The target is the uncharacterized protein UNCMA_09870 from Methanocella arvoryzae.

Target sequence: MKEEEIIDAVYQAVVDHIYSVVPAKRIADLDISIGIEGRDLTIDITLVTDRTQEIDQKTIEEAIKVATEKADELMAKND

Starting minibinder: SLYNVLYGPPPIYVVRVVYKKGEPLTEEEEELERLVREMNRARSEEEFERLYRRFKALREEVRRRRRAR

Structure prediction before any mutation:
Amino acid sequence: MKEEEIIDAVYQAVVDHIYSVVPAKRIADLDISIGIEGRDLTIDITLVTDRTQEIDQKTIEEAIKVATEKADELMAKND
Amino acid sequence: SLYNVLYGPPPIYVVRVVYKKGEPLTEEEEELERLVREMNRARSEEEFERLYRRFKALREEVRRRRRAR
């Protein structure tokens, strides 16, 4: 699987998780940047919500965990 | 005040998380986290917008440097 395809899969995993726990109408901005350098993954998430949506930091950490597990799985297949 | 009951200290909640496998945050990335805390403590929409513009500018610079590596 090409690096670009891995990045897209990781991106979609992050998006899917965030929208599953944060109502879309409460999201003022969601910006995600994903990069792979060698085998190192960088996931950069900015989430801005209105004040009525309480966000637990662990929610975002769970999104990252799911995404990194997906990336590790896909990169292992490329070996 | 009623503002504080309706909005809390900041009017908008900002969450920023950066994950680098095996690497600590850089000084610029730590500054981004500081700006998030300042945005969450903003007392007016104008203060938030000013901080958010600074945050976005720095975020783009950090991203640009990552791509150049």

All structures and effects on binding are computed estimates, and none has been tested experimentally.

The first step evaluates p.Val15Leu with p.Arg63His. In the binder's strand, Val15 pairs backbone to backbone with target Leu47 and touches Ile60; in its third helix, Arg63 forms salt bridges with target Asp31 and Asp44 and touches Ser33. This variant is predicted to bind about as strongly as the starting design, which remains the incumbent. Leu15 keeps the same contacts, while His63 hydrogen-bonds to target Asp31. A new salt bridge from binder Arg59 to target Asp29 may offset those lost.

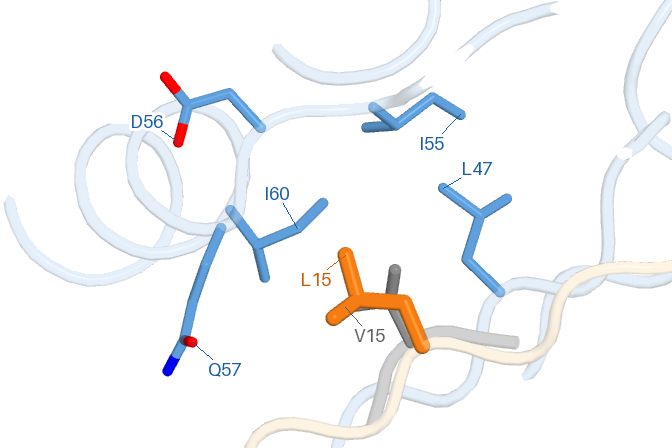
p.Val15Leu near target Leu47, Gln57 and Ile60, with the old side chain gray, the new one orange and target residues blue. Only one of the repeated predictions is pictured each time, with dashes for its possible hydrogen bonds; some don't hold up in repeat predictions, and the text doesn't count them.

Next, p.Lys20Leu and p.Arg63Gln replace a strand lysine that grazes target Leu41 and Thr42, and the same salt-bridging arginine. The predicted result for binding is parity with the incumbent, which stays. Leu20 pairs with target Ile43, and Gln63 hydrogen-bonds to target Ser33. The binder shifts, gaining a backbone bond to target Arg51 but losing those to Leu47 and Thr49, so gains and losses plausibly cancel.

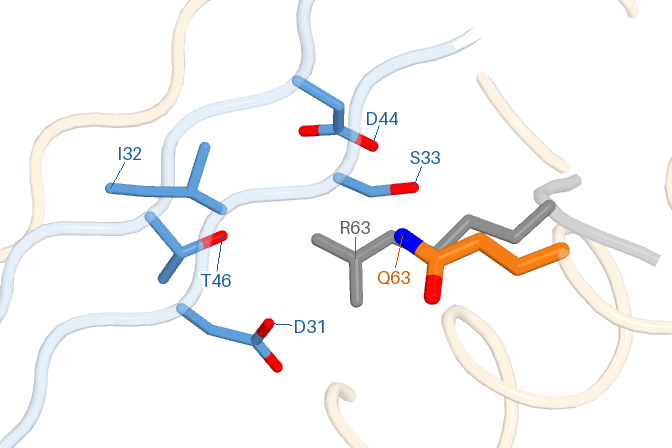
p.Arg63Gln near target Asp31, Ser33 and Asp44.

The mutation p.Gly8Gln alters a loop residue with no lasting target contact. The modelled complex is about equally stable, and glycine is retained. Gln8 also finds no steady partner, which probably explains the indifference.

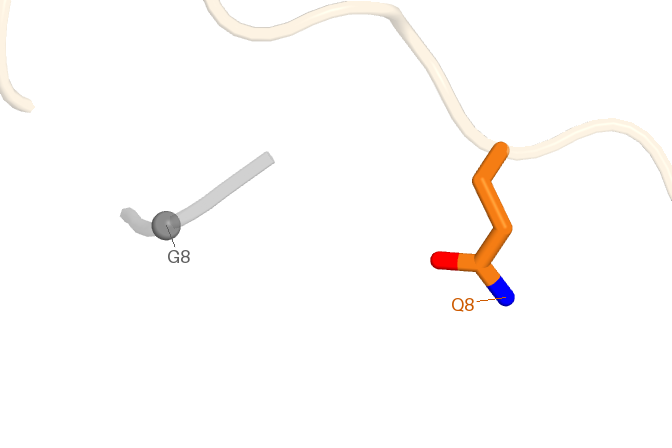
p.Gly8Gln, with the old binder laid onto the new pose and no target residue close enough to draw.

With p.Arg69Gly, the binder gives up a terminal side chain that forms a salt bridge with target Glu37. Predicted engagement persists essentially unchanged, and the incumbent stays. Gly69 makes no lasting contact, suggesting that an ion pair at a flexible chain end contributes little.

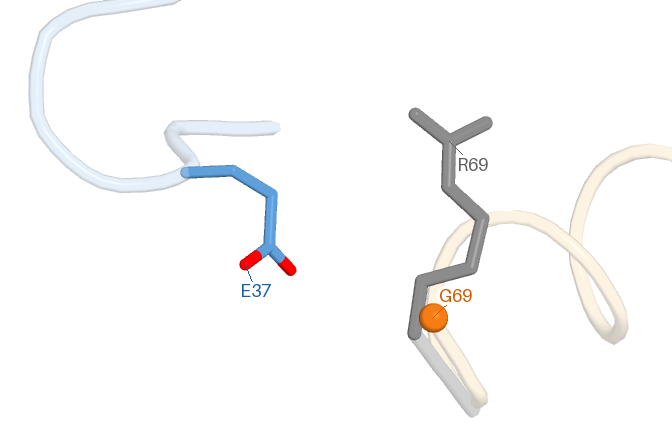
p.Arg69Gly near target Glu37.

The mutation p.Arg63Lys shortens the cationic side chain that spans target Asp31 and Asp44. Computationally, this variant binds comparably to the incumbent, and it is not adopted. Lys63 bridges only to target Asp31. Together with the histidine and glutamine variants, this suggests that the double salt bridge is dispensable.

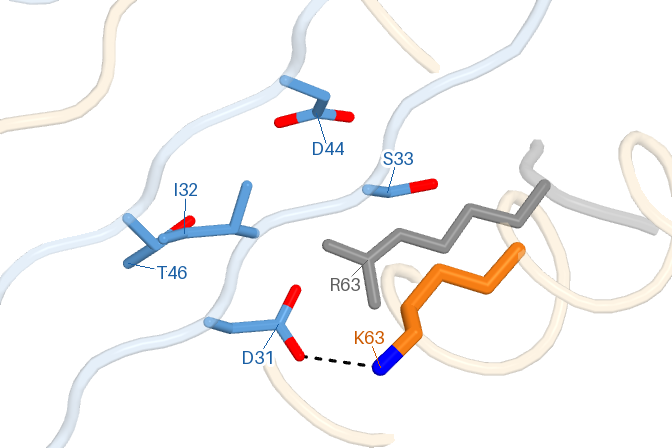
p.Arg63Lys near target Asp31, Ser33 and Asp44.

The next step evaluates p.Arg16Val with p.Lys21Arg. Strand residue Arg16 forms a salt bridge with target Asp44, while loop residue Lys21 bridges to target Asp72 and bonds to the Leu41 backbone. This binder is predicted to bind more strongly and becomes the incumbent. Arg21 preserves both interactions, Val16 only brushes target Ile45 and Thr46, and binder Tyr19 gains packing against target Ile43. Valine's β-branched side chain may steady the pairing strand, although this step cannot separate the two mutations.

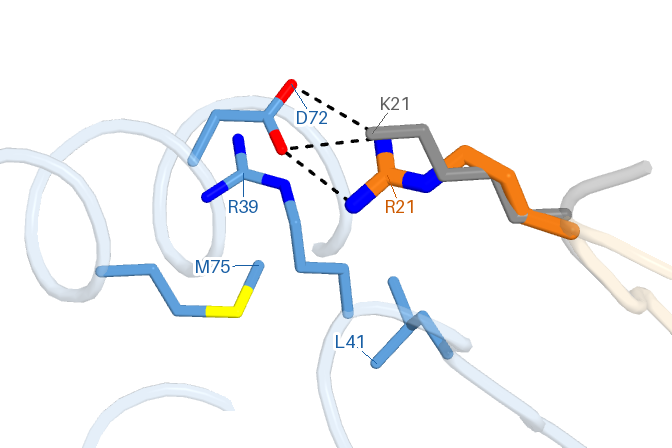
p.Lys21Arg near target Arg39, Leu41, Asp72 and Met75.

Binding is then examined for p.Arg21Leu with p.Phe55Thr, which replace the partner of target Asp72 and a third-helix ring resting on target Thr46. The result is a large predicted loss relative to the incumbent. The variant cannot be placed reliably on the target, so its contacts are unknown. Losing the charge pair, the aromatic packing or both could be responsible.

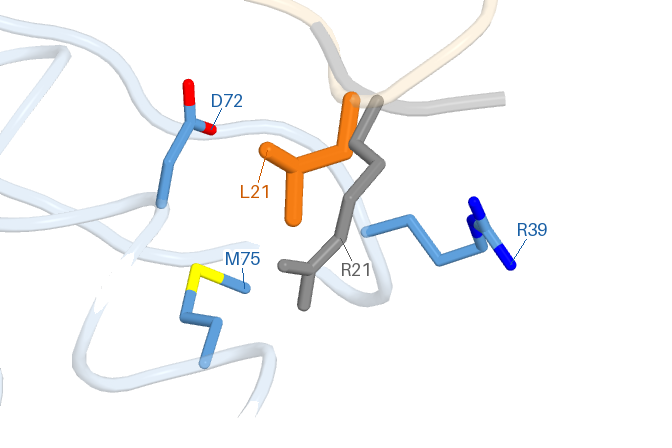
p.Arg21Leu near target Arg39, Asp72 and Met75, with the old binder laid onto the new pose.

The mutation p.Pro10Trp enlarges a loop residue that lightly touches target Arg51. Following it, the complex is predicted to be slightly more stable, and the variant becomes the incumbent. Trp10 touches that arginine just as lightly, so the contacts do not explain the gain.

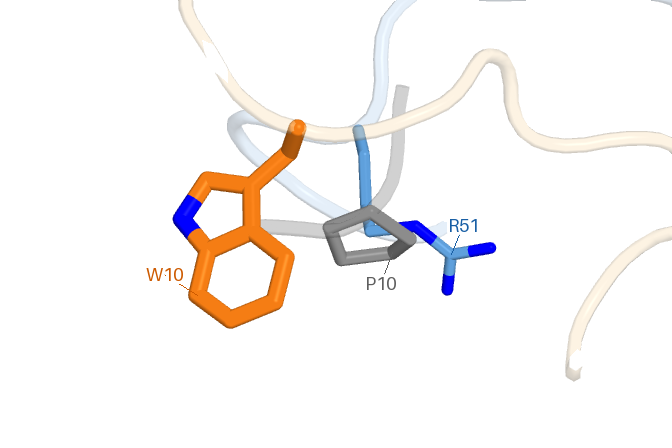
p.Pro10Trp near target Arg51.

Another loop proline, with no steady target contact, is replaced in p.Pro24Glu. Predicted engagement intensifies slightly, and the mutation is carried forward. Glu24 also lacks a target partner, leaving no evident cause at the interface.

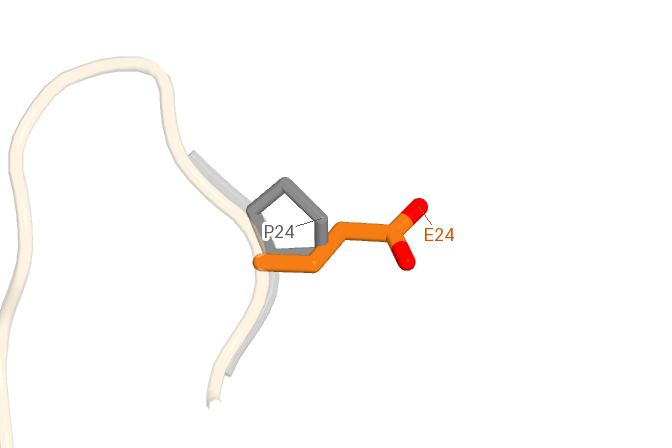
p.Pro24Glu, with no target residue close enough to draw.

Two strand mutations follow, p.Ile12Pro and p.Val18Ile. Ile12 makes a backbone hydrogen bond with target Arg51, and Val18 skims target Ile43 and Asp44. Computationally, this binder compares favorably with the incumbent and replaces it. Pro12 keeps the hydrogen bond, and Ile18 lies against target Asp44. Binder Ser1, Val5 and Pro11 gain contacts with target Asp29, Ala28 and Arg51, respectively, while binder Pro9, Trp10 and Val17 give some up. Proline may orient the N-terminal segment and isoleucine may improve packing, but their shares are unresolved.

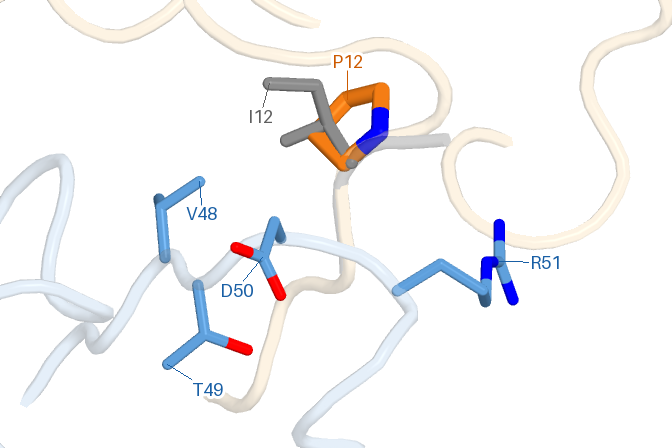
p.Ile12Pro near target Val48, Thr49, Asp50 and Arg51.

The following step evaluates p.Pro12Leu, at the proline whose backbone bonds to target Arg51. In the prediction, this binder probably binds more weakly, so proline stays. Leu12 leans on target Val48 instead, and binder Ser1 and Val5 lose their new contacts. This fits the idea that the rigid ring helps position the N-terminus.

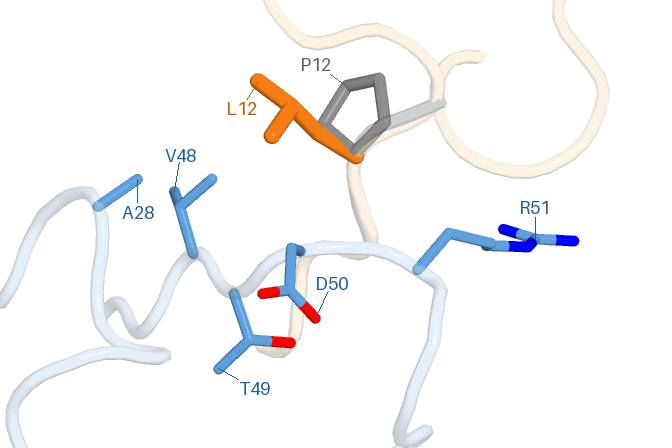
p.Pro12Leu near target Ala28, Val48 and Arg51.

Binding is next examined for p.Val16Ser, where valine has only glancing contact with target Ile45 and Thr46. The result is a predicted loss relative to the incumbent. Ser16 makes the same faint contacts, but binder Ile18 loses its packing against target Asp44 and the N-terminal contacts rearrange. Serine's weaker preference for strands is a plausible cause.

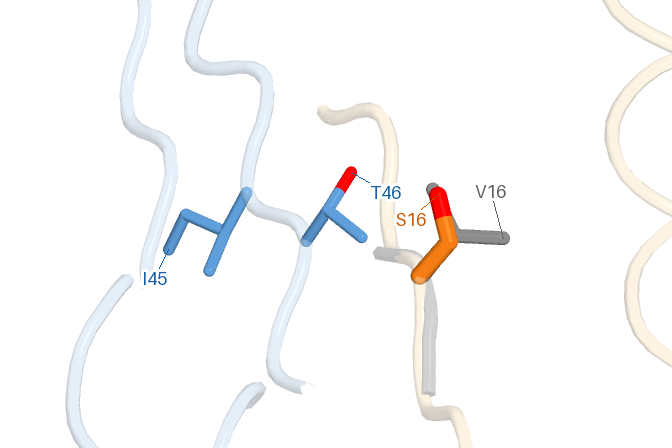
p.Val16Ser near target Ile45 and Thr46.

The pair p.Val16Ile and p.Tyr19Thr changes that same valine and a strand tyrosine nestled against target Leu41, Ile43, Ile64 and Thr68. The modelled complex is far less stable, and the incumbent stays. Ile16 touches the target as lightly as valine does, while Thr19 keeps only its backbone bond and packing with target Ile43. Losing the ring that reaches the target's helix is the likelier cause, although neither mutation is tested alone.

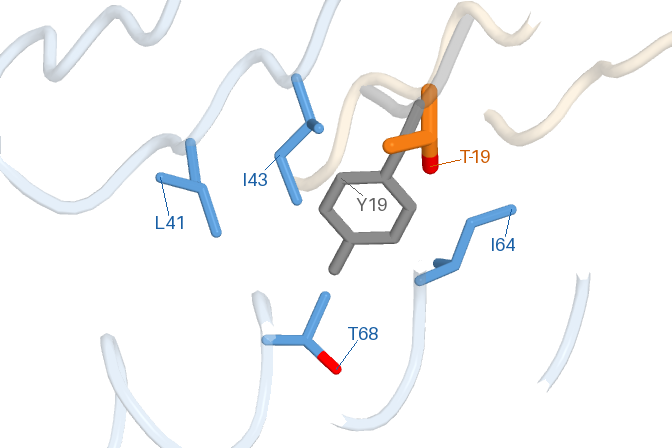
p.Tyr19Thr near target Leu41, Ile43, Ile64 and Thr68.

The mutation p.Val16Arg restores the starting residue in place of the valine beside target Ile45 and Thr46. Predicted engagement wanes sharply, and valine is retained. Arg16 recovers its salt bridge with target Asp44, yet binder Ser1, Val5 and Pro11 lose contacts. A compact, strand-favoring residue apparently matters more here than the ion pair, which supports a role for valine in the earlier joint gain.

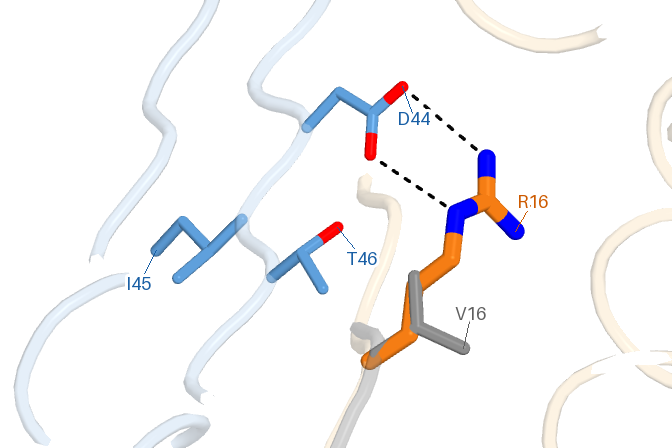
p.Val16Arg near target Asp44, Ile45 and Thr46.

The best design carries p.Pro10Trp, p.Ile12Pro, p.Arg16Val, p.Val18Ile, p.Lys21Arg and p.Pro24Glu, and is predicted to bind far more strongly than the starting design.

Final sequence: SLYNVLYGPWPPYVVVVIYKRGEELTEEEEELERLVREMNRARSEEEFERLYRRFKALREEVRRRRRAR

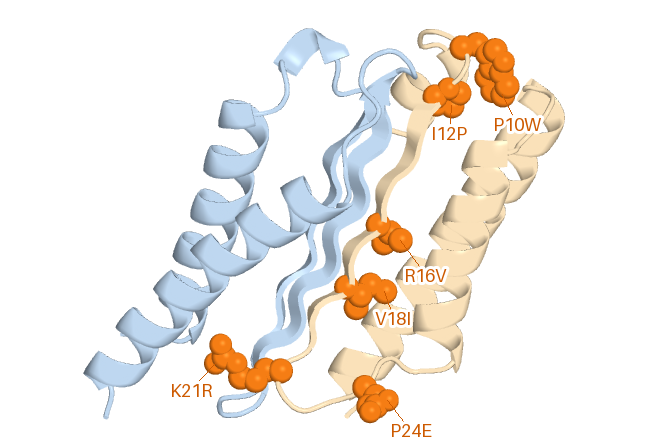
The final complex, with the target pale blue, the binder pale orange and side chains that differ from the start as orange spheres.

For this target, the predictions favor a binder strand whose backbone, through alternate positions from 11 to 21, pairs with the target segment from Leu41 to Arg51. Binder Val15, Val17 and the aromatic Tyr19 supply hydrophobic packing against the target's helix. The preferred pattern includes valine at 16, probably proline at 12, isoleucine at 18 and a cation at 21 facing target Asp72, with slight gains from Trp10 and Glu24. From the binder's third helix, Tyr52 and Phe55 cover target Val48 and Thr46, and Arg59 pairs with target Asp31. Binder positions 8, 63 and 69 tolerate the replacements tried. The predictions disfavor serine or arginine at 16, even when a salt bridge results, and probably leucine at 12. They also caution against shrinking Tyr19 or Phe55 or neutralizing position 21, though that evidence comes only from paired mutations.